The problem at this site was to cover a mixed surface, where greasy side chains on short strands lay beside polar loops and positive charges. The target was a tripartite motif-containing protein 2-like sequence from Saccostrea cucullata, possibly a single domain, and the binder was an antibody Fv. Nothing here was measured: every structure and outcome was a prediction.

Target: MCENRNLDICGADCEAQAVVVVNQAGTPQFKYTGHPSTTKEEKFYPHGITTDSQSLILIADYYNKSVHIIDQDGQFLRFINKCDLENPWSLCVDTRDNLFVAENMSCKVKKIKYL

Starting binder: VH: QVQLQQSDAELVKPGASVKISCKASGYKYTIFEMHWVKQKPEQGLEWIGYIESVEGDTKYNEKFKGKATLTADKSSSTAYMQLNSLTSEDSAVYFCKMWHLHYWGQGTTLTVSS VL: DIVMTQSQKFMSTSLGNRVSVTCKASQNIGSYLAWFQQKPGQSPKTLIYSASRRQSGVPDRFTGSGSGTDFTLTINNVQSEDLAEYFCQQDYDLPFTFGGGTKLEIK

The two are predicted to dock like this:
């Protein structure tokens, strides 16, 4: 769970196959359940979630071996799957918008340029 | 508020090349996936290909490999399609589209005439 | 390539009626189907994506249904501004392909 720069609260719920975003009062803003181009073969399994300096939301999708990038309104922008990600689990963005993705099975951390 | 603004109509001779631009006015991100679609009168729509702005990755419909070249400038939120070795079969309206966000350009009419 | 077939090229209806535009895919495409509206002299406008999800700003009288190979765009309470051509399009597999279109005339 994380707070975005617009003060919304973002939570990943892997059992519900969803990312839920609420405002600071707990009022639902939107629910993201994946994008058709990214979930053809595997169900959306969001675990790690973070935000960046532009209020983009970055989501580690364990089974689809990818990172989803959506905007603060829940619109899908990009799907990162070319970095040979192996079961992305957790992620963070540093103050310079460098994305770091921890992989569950390989125990590696990969640095990704996503902008 | 986001508008895809395409370059003006073109009238060109066979054998020439043309470069059509598509600018995402009011779009605040550098990340986009721009698709291009051809429409001939009474023949419907054909998907040409796409470009992803961050790494410049492209995919083309096999029919358009060698005909179309897609490029993008993410800092200006602008995509380009160059069409080479033009013939009368290339006369059509060409649209850009941000596929996932469903913004469509207004279309660019290309007329290839001797 | 996946062939998208719209068997009705022309349809005619009256204001207030319900009309259904059909589209058939040559193979199972799940729900990877969109519907577009194109008015004369204009660019296409996305009405429906993912078979049944209405694009923002599209009136709720437009609904999409179906999955697999058979898809339907239903227009309830047809308005005069619905005079247009309607296209289906699959985004399941490259190259993405479009149906031949259905022109809706309103008497």
């Amino acid at each position: 769970m994380c707070e975005n720069r617009n003060l919304d609260i973002c939570g990943a719920d892997c059992e519900a196959q969803a990312v839920v975003v609420v405002n600071q009062a707990g009022t639902p803003q939107f629910k993201y359940t994946g994008h058709p181009s990214t979930t053809k073969e595997e169900k959306f399994y969001p675990h790690g979630i973070t935000t960046d300096s532009q209020s983009l939301i970055l989501i580690a999708d364990y089974y689809n071996k990818s990172v989803h990038i959506i905007d603060q309104d829940g619109q899908f922008l990009r799907f990162i799957n070319k970095c040979d990600l192996e079961n992305p689990w957790s992620l963070c963005v540093d103050t310079r918008d460098n994305l770091f993705v921890a992989e569950n099975m390989s125990c590696k951390v990969k640095k990704i340029k996503y902008l | 508020q986001v508008q895809l603004q395409q370059s003006d109509a073109e009238l060109v001779k066979p054998g020439a090349s043309v470069k059509i631009s598509c600018k995402a006015s009011g779009y605040k991100y550098t990340i986009f996936e721009m698709h291009w679609v051809k429409q001939k009168p009474e023949q419907g729509l054909e998907w040409i290909g796409y470009i992803e702005s961050v790494e410049g990755d492209t995919k083309y419909n096999e029919k358009f490999k060698g005909k179309a070249t897609l490029t993008a400038d993410k800092s200006s939120s602008t995509a380009y399609m160059q069409l080479n070795s033009l013939t009368s079969e290339d006369s059509a309206v060409y649209f850009c589209k941000m596929w996932h966000l469903h913004y469509w350009g207004q279309g660019t009419t290309l007329t290839v005439s001797s | 390539d996946i062939v998208m077939t719209q068997s009705q090229k022309f349809m005619s209806t009256s204001l207030g009626n319900r009309v259904s535009v059909t589209c058939k895919a040559s193979q199972n495409i799940g729900s990877y189907l969109a519907w577009f509206q194109q008015k004369p002299g204009q660019s296409p406008k996305t009405l429906i994506y993912s078979a049944s999800r209405r694009q923002s700003g599209v009136p709720d009288r437009f609904t999409g249904s179906g999955s697999g190979t058979d898809f339907t765009l239903t227009i309830n309470n047809v308005q005069s501004e619905d005079l247009a051509e309607y296209f289906c399009q699959q985004d399941y597999d490259l190259p993405f392909t479009f149906g031949g279109g259905t022109k809706l005339e309103i008497k």

Numbering ran sequentially along each chain; binder residues are marked VH or VL, and unmarked residues belong to the target. At the outset, VH Tyr29 and VH Ile31 lay against a hydrophobic patch around Leu77, acidic residues of CDR-H2 paired with Arg78 and Lys82, and VL touched the loop around Pro36. This design was the first incumbent.

In trial 1, the binder with VH Glu33Ile/Glu55Asp and VL Tyr32Trp was predicted to underperform the incumbent badly. VH Glu55 had formed a salt bridge with Arg78, and VL Tyr32 had hydrogen-bonded to the Pro36 backbone, while VH Glu33 had no steady partner. The variant could not be placed reliably, leaving the cause unresolved.

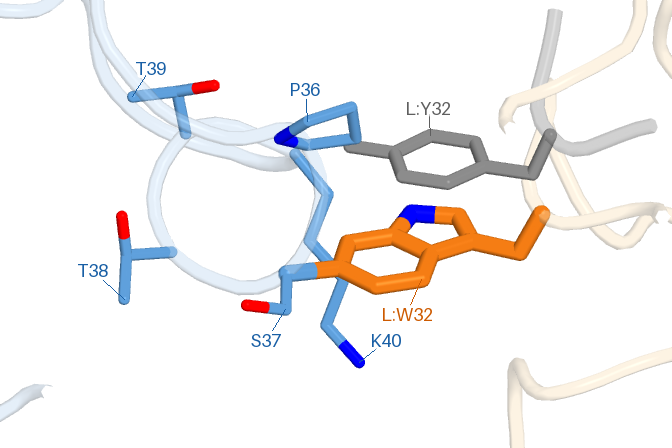
VL Tyr32Trp beside Pro36 and Lys40, with the old side chain gray, the new one orange and target residues blue. In every panel, a dashed line is a polar contact in that particular model; a bond that most other predictions lack is treated as absent in the text.

What VH Tyr29Asn/Thr30Ile/Ile31Tyr did in trial 2 was sharply reduce predicted binding. VH Tyr29 had rested on Leu56, Asp71 and Leu77, and VH Ile31 on Ile69, Leu77, Arg78 and Leu115, which VH Thr30 only grazed. No dependable complex emerged, perhaps because the hydrophobic cover had been reshaped so heavily.

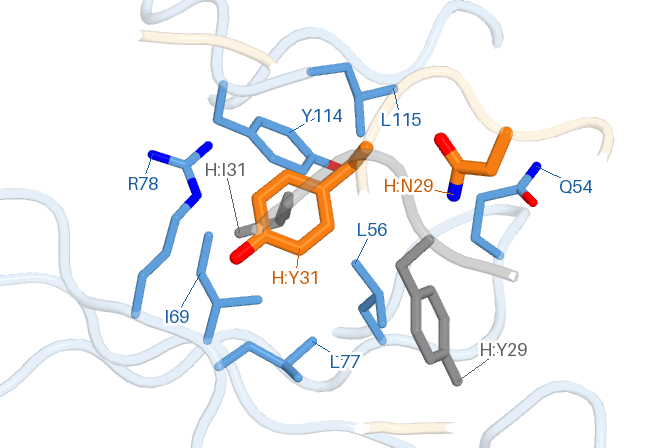
VH Ile31Tyr/Tyr29Asn near Leu56, Leu77 and Leu115.

With VH Tyr29His and VL Tyr92Ile, in trial 3, the modelled binder seemed to bind less avidly. Histidine offered the leucines a smaller, more polar ring, and isoleucine replaced a tyrosine that had lain against Lys40 and bonded to it through the backbone. The docking was too uncertain to separate these effects.

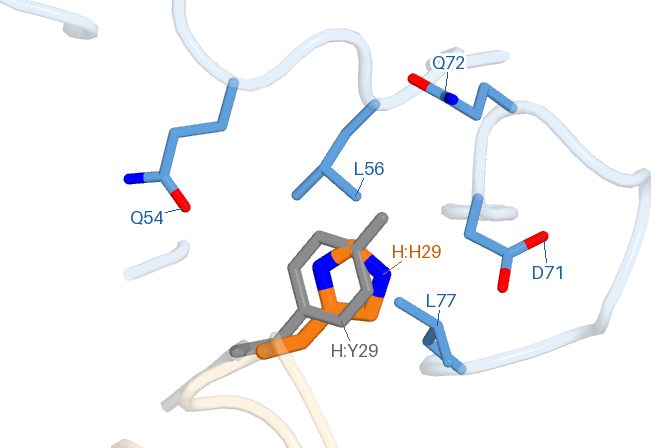
VH Tyr29His near Leu56, Asp71 and Leu77.

Trial 4 set VH Phe32Tyr/His100Tyr and VL Ser52Thr against the incumbent: much weaker, by prediction. Only VH His100 had made steady contacts, with His35 and Phe76. A larger ring may have crowded that spot, though no trustworthy structure was available to show it.

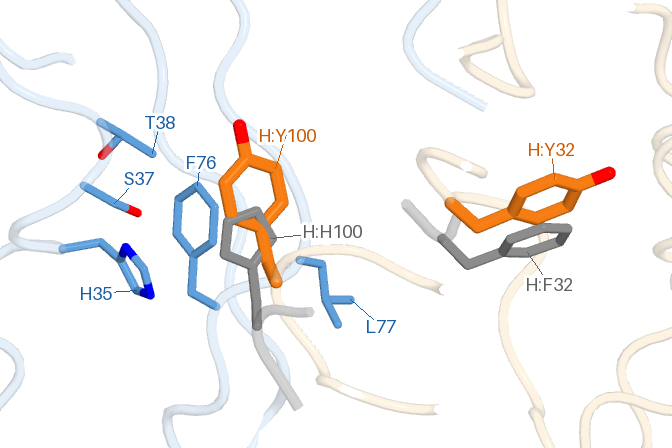
VH His100Tyr/Phe32Tyr near His35 and Phe76.

When the binder took on VH Glu33Ile/Trp99Glu in trial 5, the result was an improvement in predicted binding. Neither old residue had engaged the target steadily. Now VH Ile33 leaned on Arg78, while VH Glu99 hydrogen-bonded to His35 and lay against Phe76, both of which VH His100 released. Carboxylates pair well with histidine, and arginine's aliphatic stem suits isoleucine, so either swap could have helped. Both were kept.

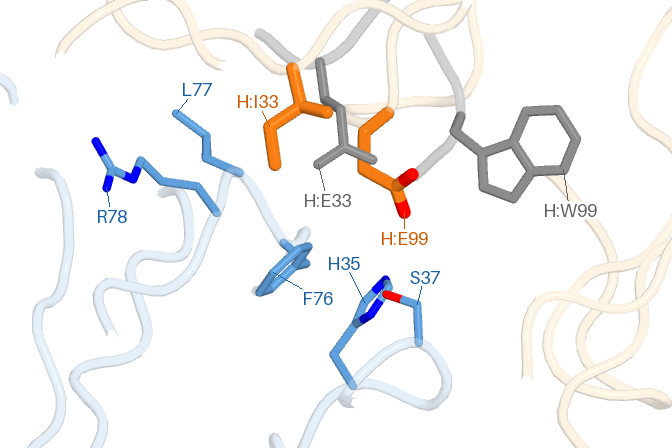
VH Trp99Glu/Glu33Ile near His35, Phe76 and Arg78.

In trial 6, the binder with VH Ile31Leu/Leu101Asp and VL Tyr92Trp was expected to fall far short of the incumbent. Leucine changed the branching that VH Ile31 presented to the hydrophobic patch, and aspartate put a charge where VH Leu101 had touched Gln75. VL Tyr92 had no steady contact by then. The binder's placement was unresolved, as was the blame.

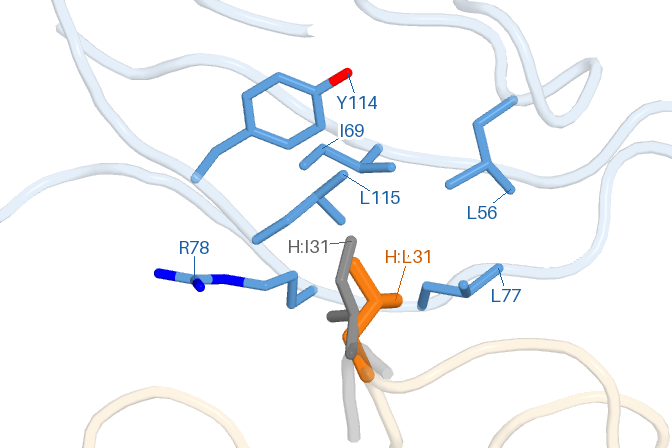
VH Ile31Leu among Ile69, Leu77, Arg78 and Leu115.

The effect of VH Tyr27Ile/Val54Gln in trial 7 was to reduce computed binding. VH Val54 had sat against Tyr114 and Leu115, whereas glutamine lay along Arg78, and position 27 lost its faint touch on Leu77. Hydrogen bonds appeared elsewhere, but the forfeited nonpolar packing may have counted for more.

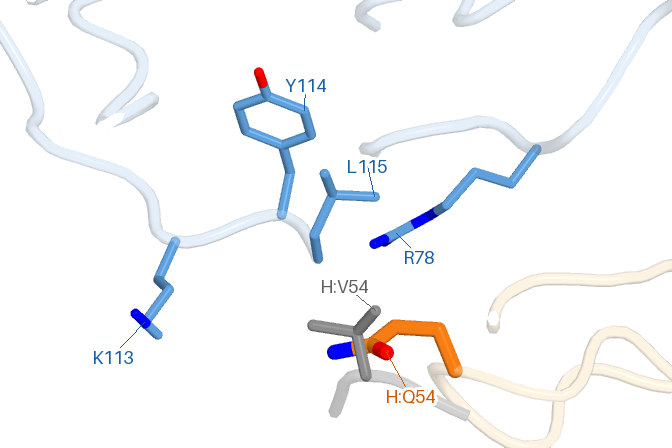
VH Val54Gln near Arg78, Tyr114 and Leu115.

With VH Lys28Tyr/Ile31Phe and VL Ser50Asp, in trial 8, the binder was predicted to bind far less avidly. VH Lys28 had only brushed Gln54 and VL Ser50 had no regular partner, which made the well-packed VH Ile31 the natural suspect. No credible binding geometry was found to confirm this.

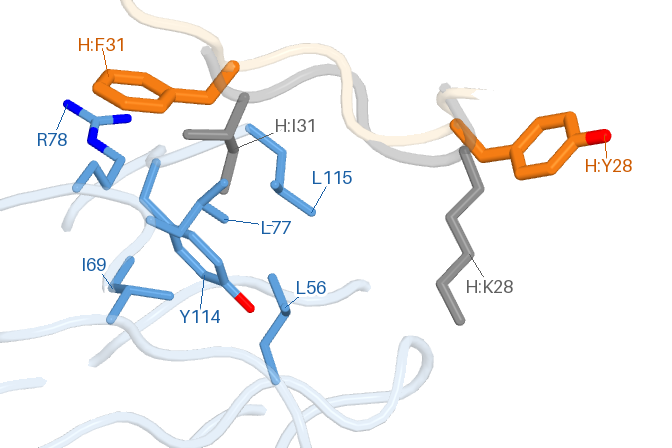
VH Ile31Phe/Lys28Tyr near Leu56, Leu77 and Leu115.

Trial 9 compared VH Tyr29Ala/Glu52Ala with the incumbent: far weaker in the model. The swaps removed both the ring covering Gln54, Leu56 and Leu77 and a salt bridge to Arg78. Methyl groups could presumably replace neither, and the variant found no well-defined position.

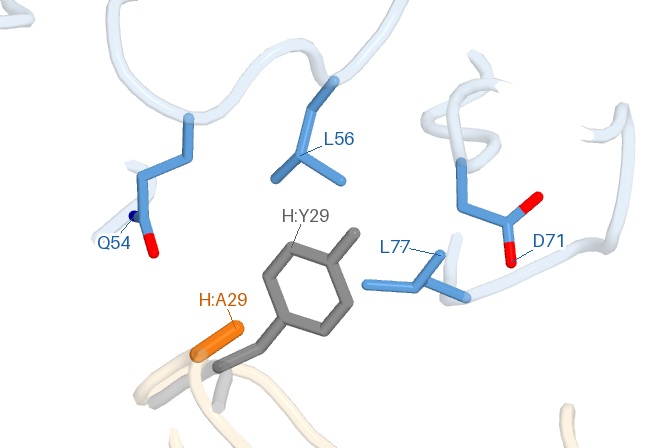
VH Tyr29Ala near Gln54, Leu56 and Leu77, with the variant laid onto the earlier design's pose.

Once the binder took on VH Leu101Gly and VL Asp91Asn in trial 10, the result was a predicted gain in binding. Glycine gave up the leucine's contact with Gln75, and VL Asn91 skimmed Pro36 just as aspartate had. The added packing lay elsewhere: VH Glu99 on His35, VH His100 on Phe76 and VL Leu94 on Thr38. Shedding bulk or charge may have let the loops settle. Both swaps were carried forward.

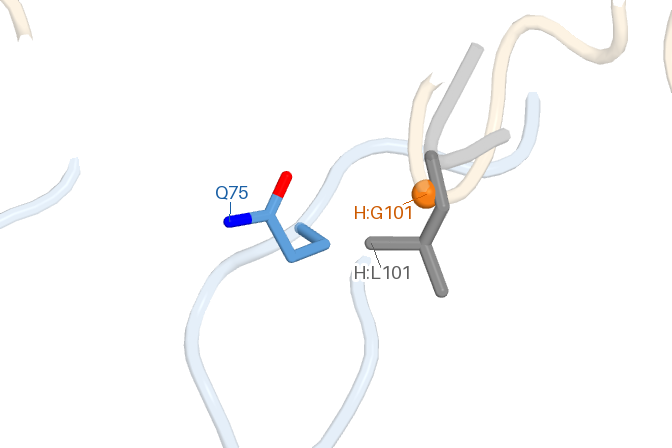
VH Leu101Gly beside Gln75.

In trial 11, the binder with VH Ile31Phe and VL Tyr32Leu underperformed the incumbent in the prediction. VH Phe31 kept Leu77, Arg78 and Leu115 but missed Ile69, and VL Leu32 lost the tyrosine's hold on Pro36. Other VH contacts with Leu115 loosened, and new ones around Gln75 apparently did not compensate.

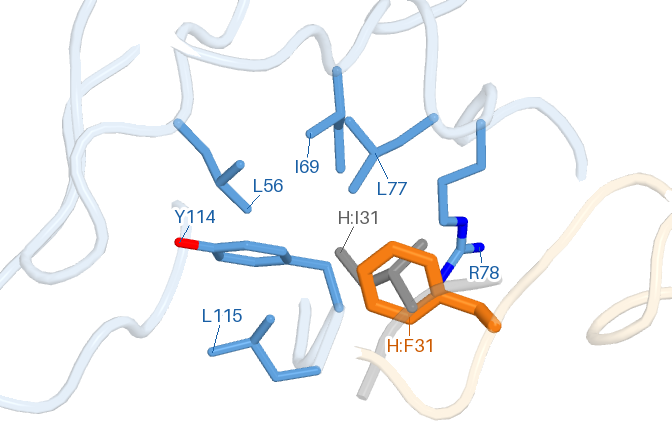
VH Ile31Phe near Ile69, Leu77, Arg78 and Leu115.

What VH Glu55Asp and VL Tyr32Trp/Tyr92Gln did in trial 12 was boost predicted binding. VL Trp32 spread across Gly34, His35 and Pro36, where tyrosine had reached only the proline. VH Asp55 bridged to Lys82 instead of Arg78, and VH Glu52 switched likewise; VL Gln92 stayed peripheral. The broader ring and regrouped charges were both plausible contributors, and all three swaps were kept. The incumbent now held every swap from trial 1, a sign that their effects depended on the surrounding sequence.

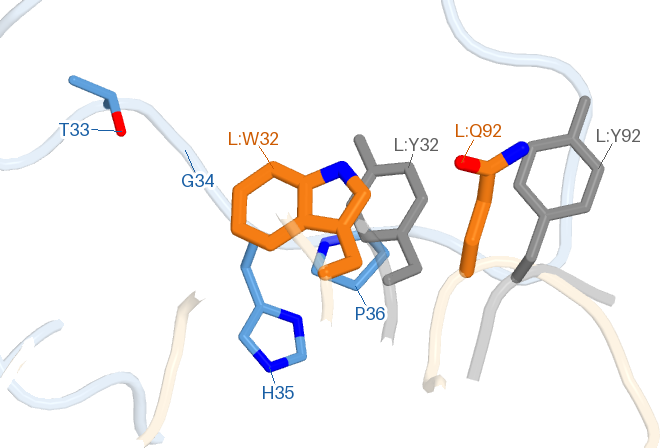
VL Tyr32Trp/Tyr92Gln beside Gly34, His35 and Pro36.

With VH Ile33Phe/His100Asn and VL Asn91Gln, in trial 13, the binder looked much less avid in the model. VH His100 had by then been hydrogen-bonding to Asp71 and nestling among Gln75, Phe76 and Leu77, and VH Ile33 had rested on Arg78; VL Asn91 was marginal. Losing the imidazole or crowding the arginine might explain the result, but the modelled complex was unreliable.

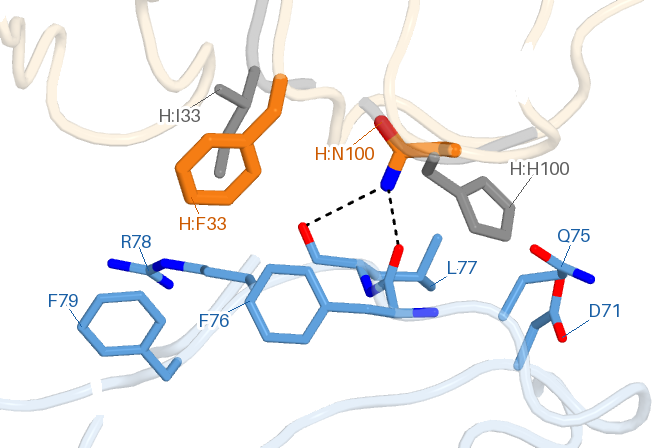
VH His100Asn/Ile33Phe near Asp71, Phe76 and Arg78.

Trial 14 weighed VH Tyr27Gly/Tyr29Asn against the incumbent: predicted to be far weaker. Neither replacement held a steady contact, so the packing on Gln54, Leu56 and Leu77 vanished, and VH His100 slipped off Phe76. VH Tyr29 had supplied most of the lost packing, although glycine could also have loosened the loop.

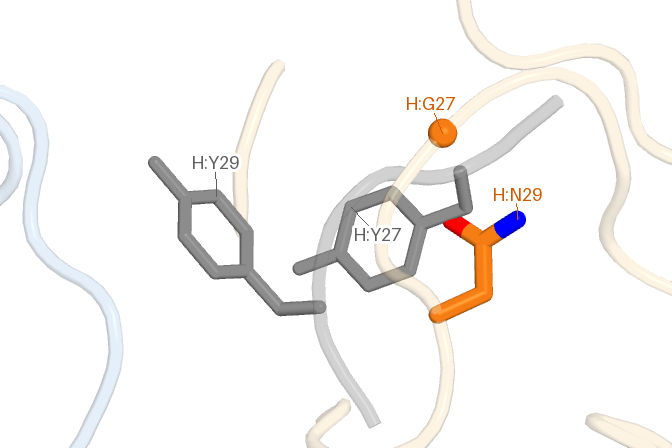
VH Tyr29Asn/Tyr27Gly, with the old binder laid onto the new pose and no target residue close enough to draw.

When the binder took on VH Asp57Leu and VL Trp32Met in trial 15, the result was a large loss of predicted binding. VH Leu57 still touched Lys82 but could not form the salt bridge, and VL Met32 retained Pro36 while losing Gly34 and His35. Either loss could have been responsible.

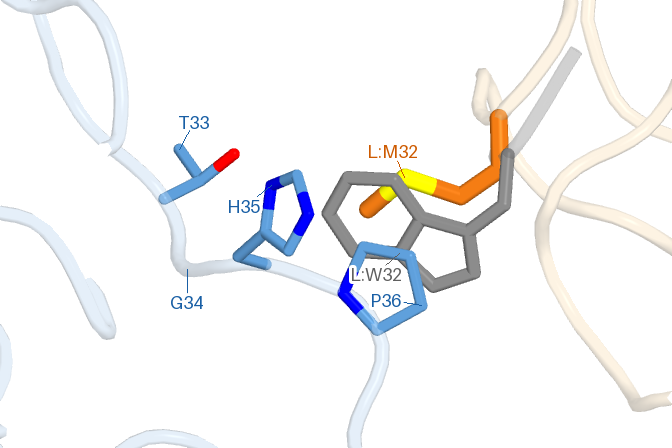
VL Trp32Met beside Gly34, His35 and Pro36.

The best design overall came from trial 12. It carried VH Glu33Ile/Glu55Asp/Trp99Glu/Leu101Gly and VL Tyr32Trp/Asp91Asn/Tyr92Gln, had a confidently modelled interface, and was predicted to bind far better than the starting design.

Final binder: VH: QVQLQQSDAELVKPGASVKISCKASGYKYTIFIMHWVKQKPEQGLEWIGYIESVDGDTKYNEKFKGKATLTADKSSSTAYMQLNSLTSEDSAVYFCKMEHGHYWGQGTTLTVSS VL: DIVMTQSQKFMSTSLGNRVSVTCKASQNIGSWLAWFQQKPGQSPKTLIYSASRRQSGVPDRFTGSGSGTDFTLTINNVQSEDLAEYFCQQNQDLPFTFGGGTKLEIK

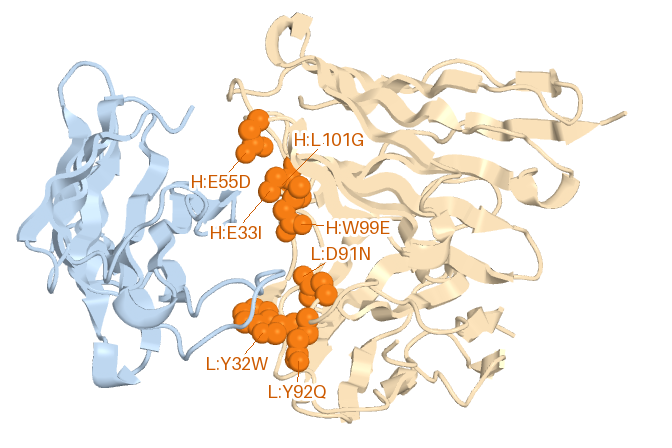
The whole final complex, with the target pale blue, the binder pale orange and side chains that differ from the start as orange spheres.

Since swaps always came in groups, the preferences at single positions remained inferences. The predictions favored covering the patch of Leu56, Leu77 and Leu115 with a large aromatic at VH 29 and isoleucine at VH 31, and flanking Arg78 with compact nonpolar residues at VH 33 and 54. They favored carboxylates at VH 52, 55 and 57 around Lys82, and a broad ring at VL 32 over Gly34 to Pro36. In CDR-H3 they favored VH Glu99 facing His35, VH His100 facing Asp71 and Phe76, and VH Gly101, whose backbone bonded to Gln75 in the final model. The changes to avoid were those found only in designs predicted to bind less well: shrinking VH Tyr29, reshaping VH Ile31, replacing VH His100, removing the acid at VH 52 or 57, and trading the VL 32 ring for an aliphatic chain.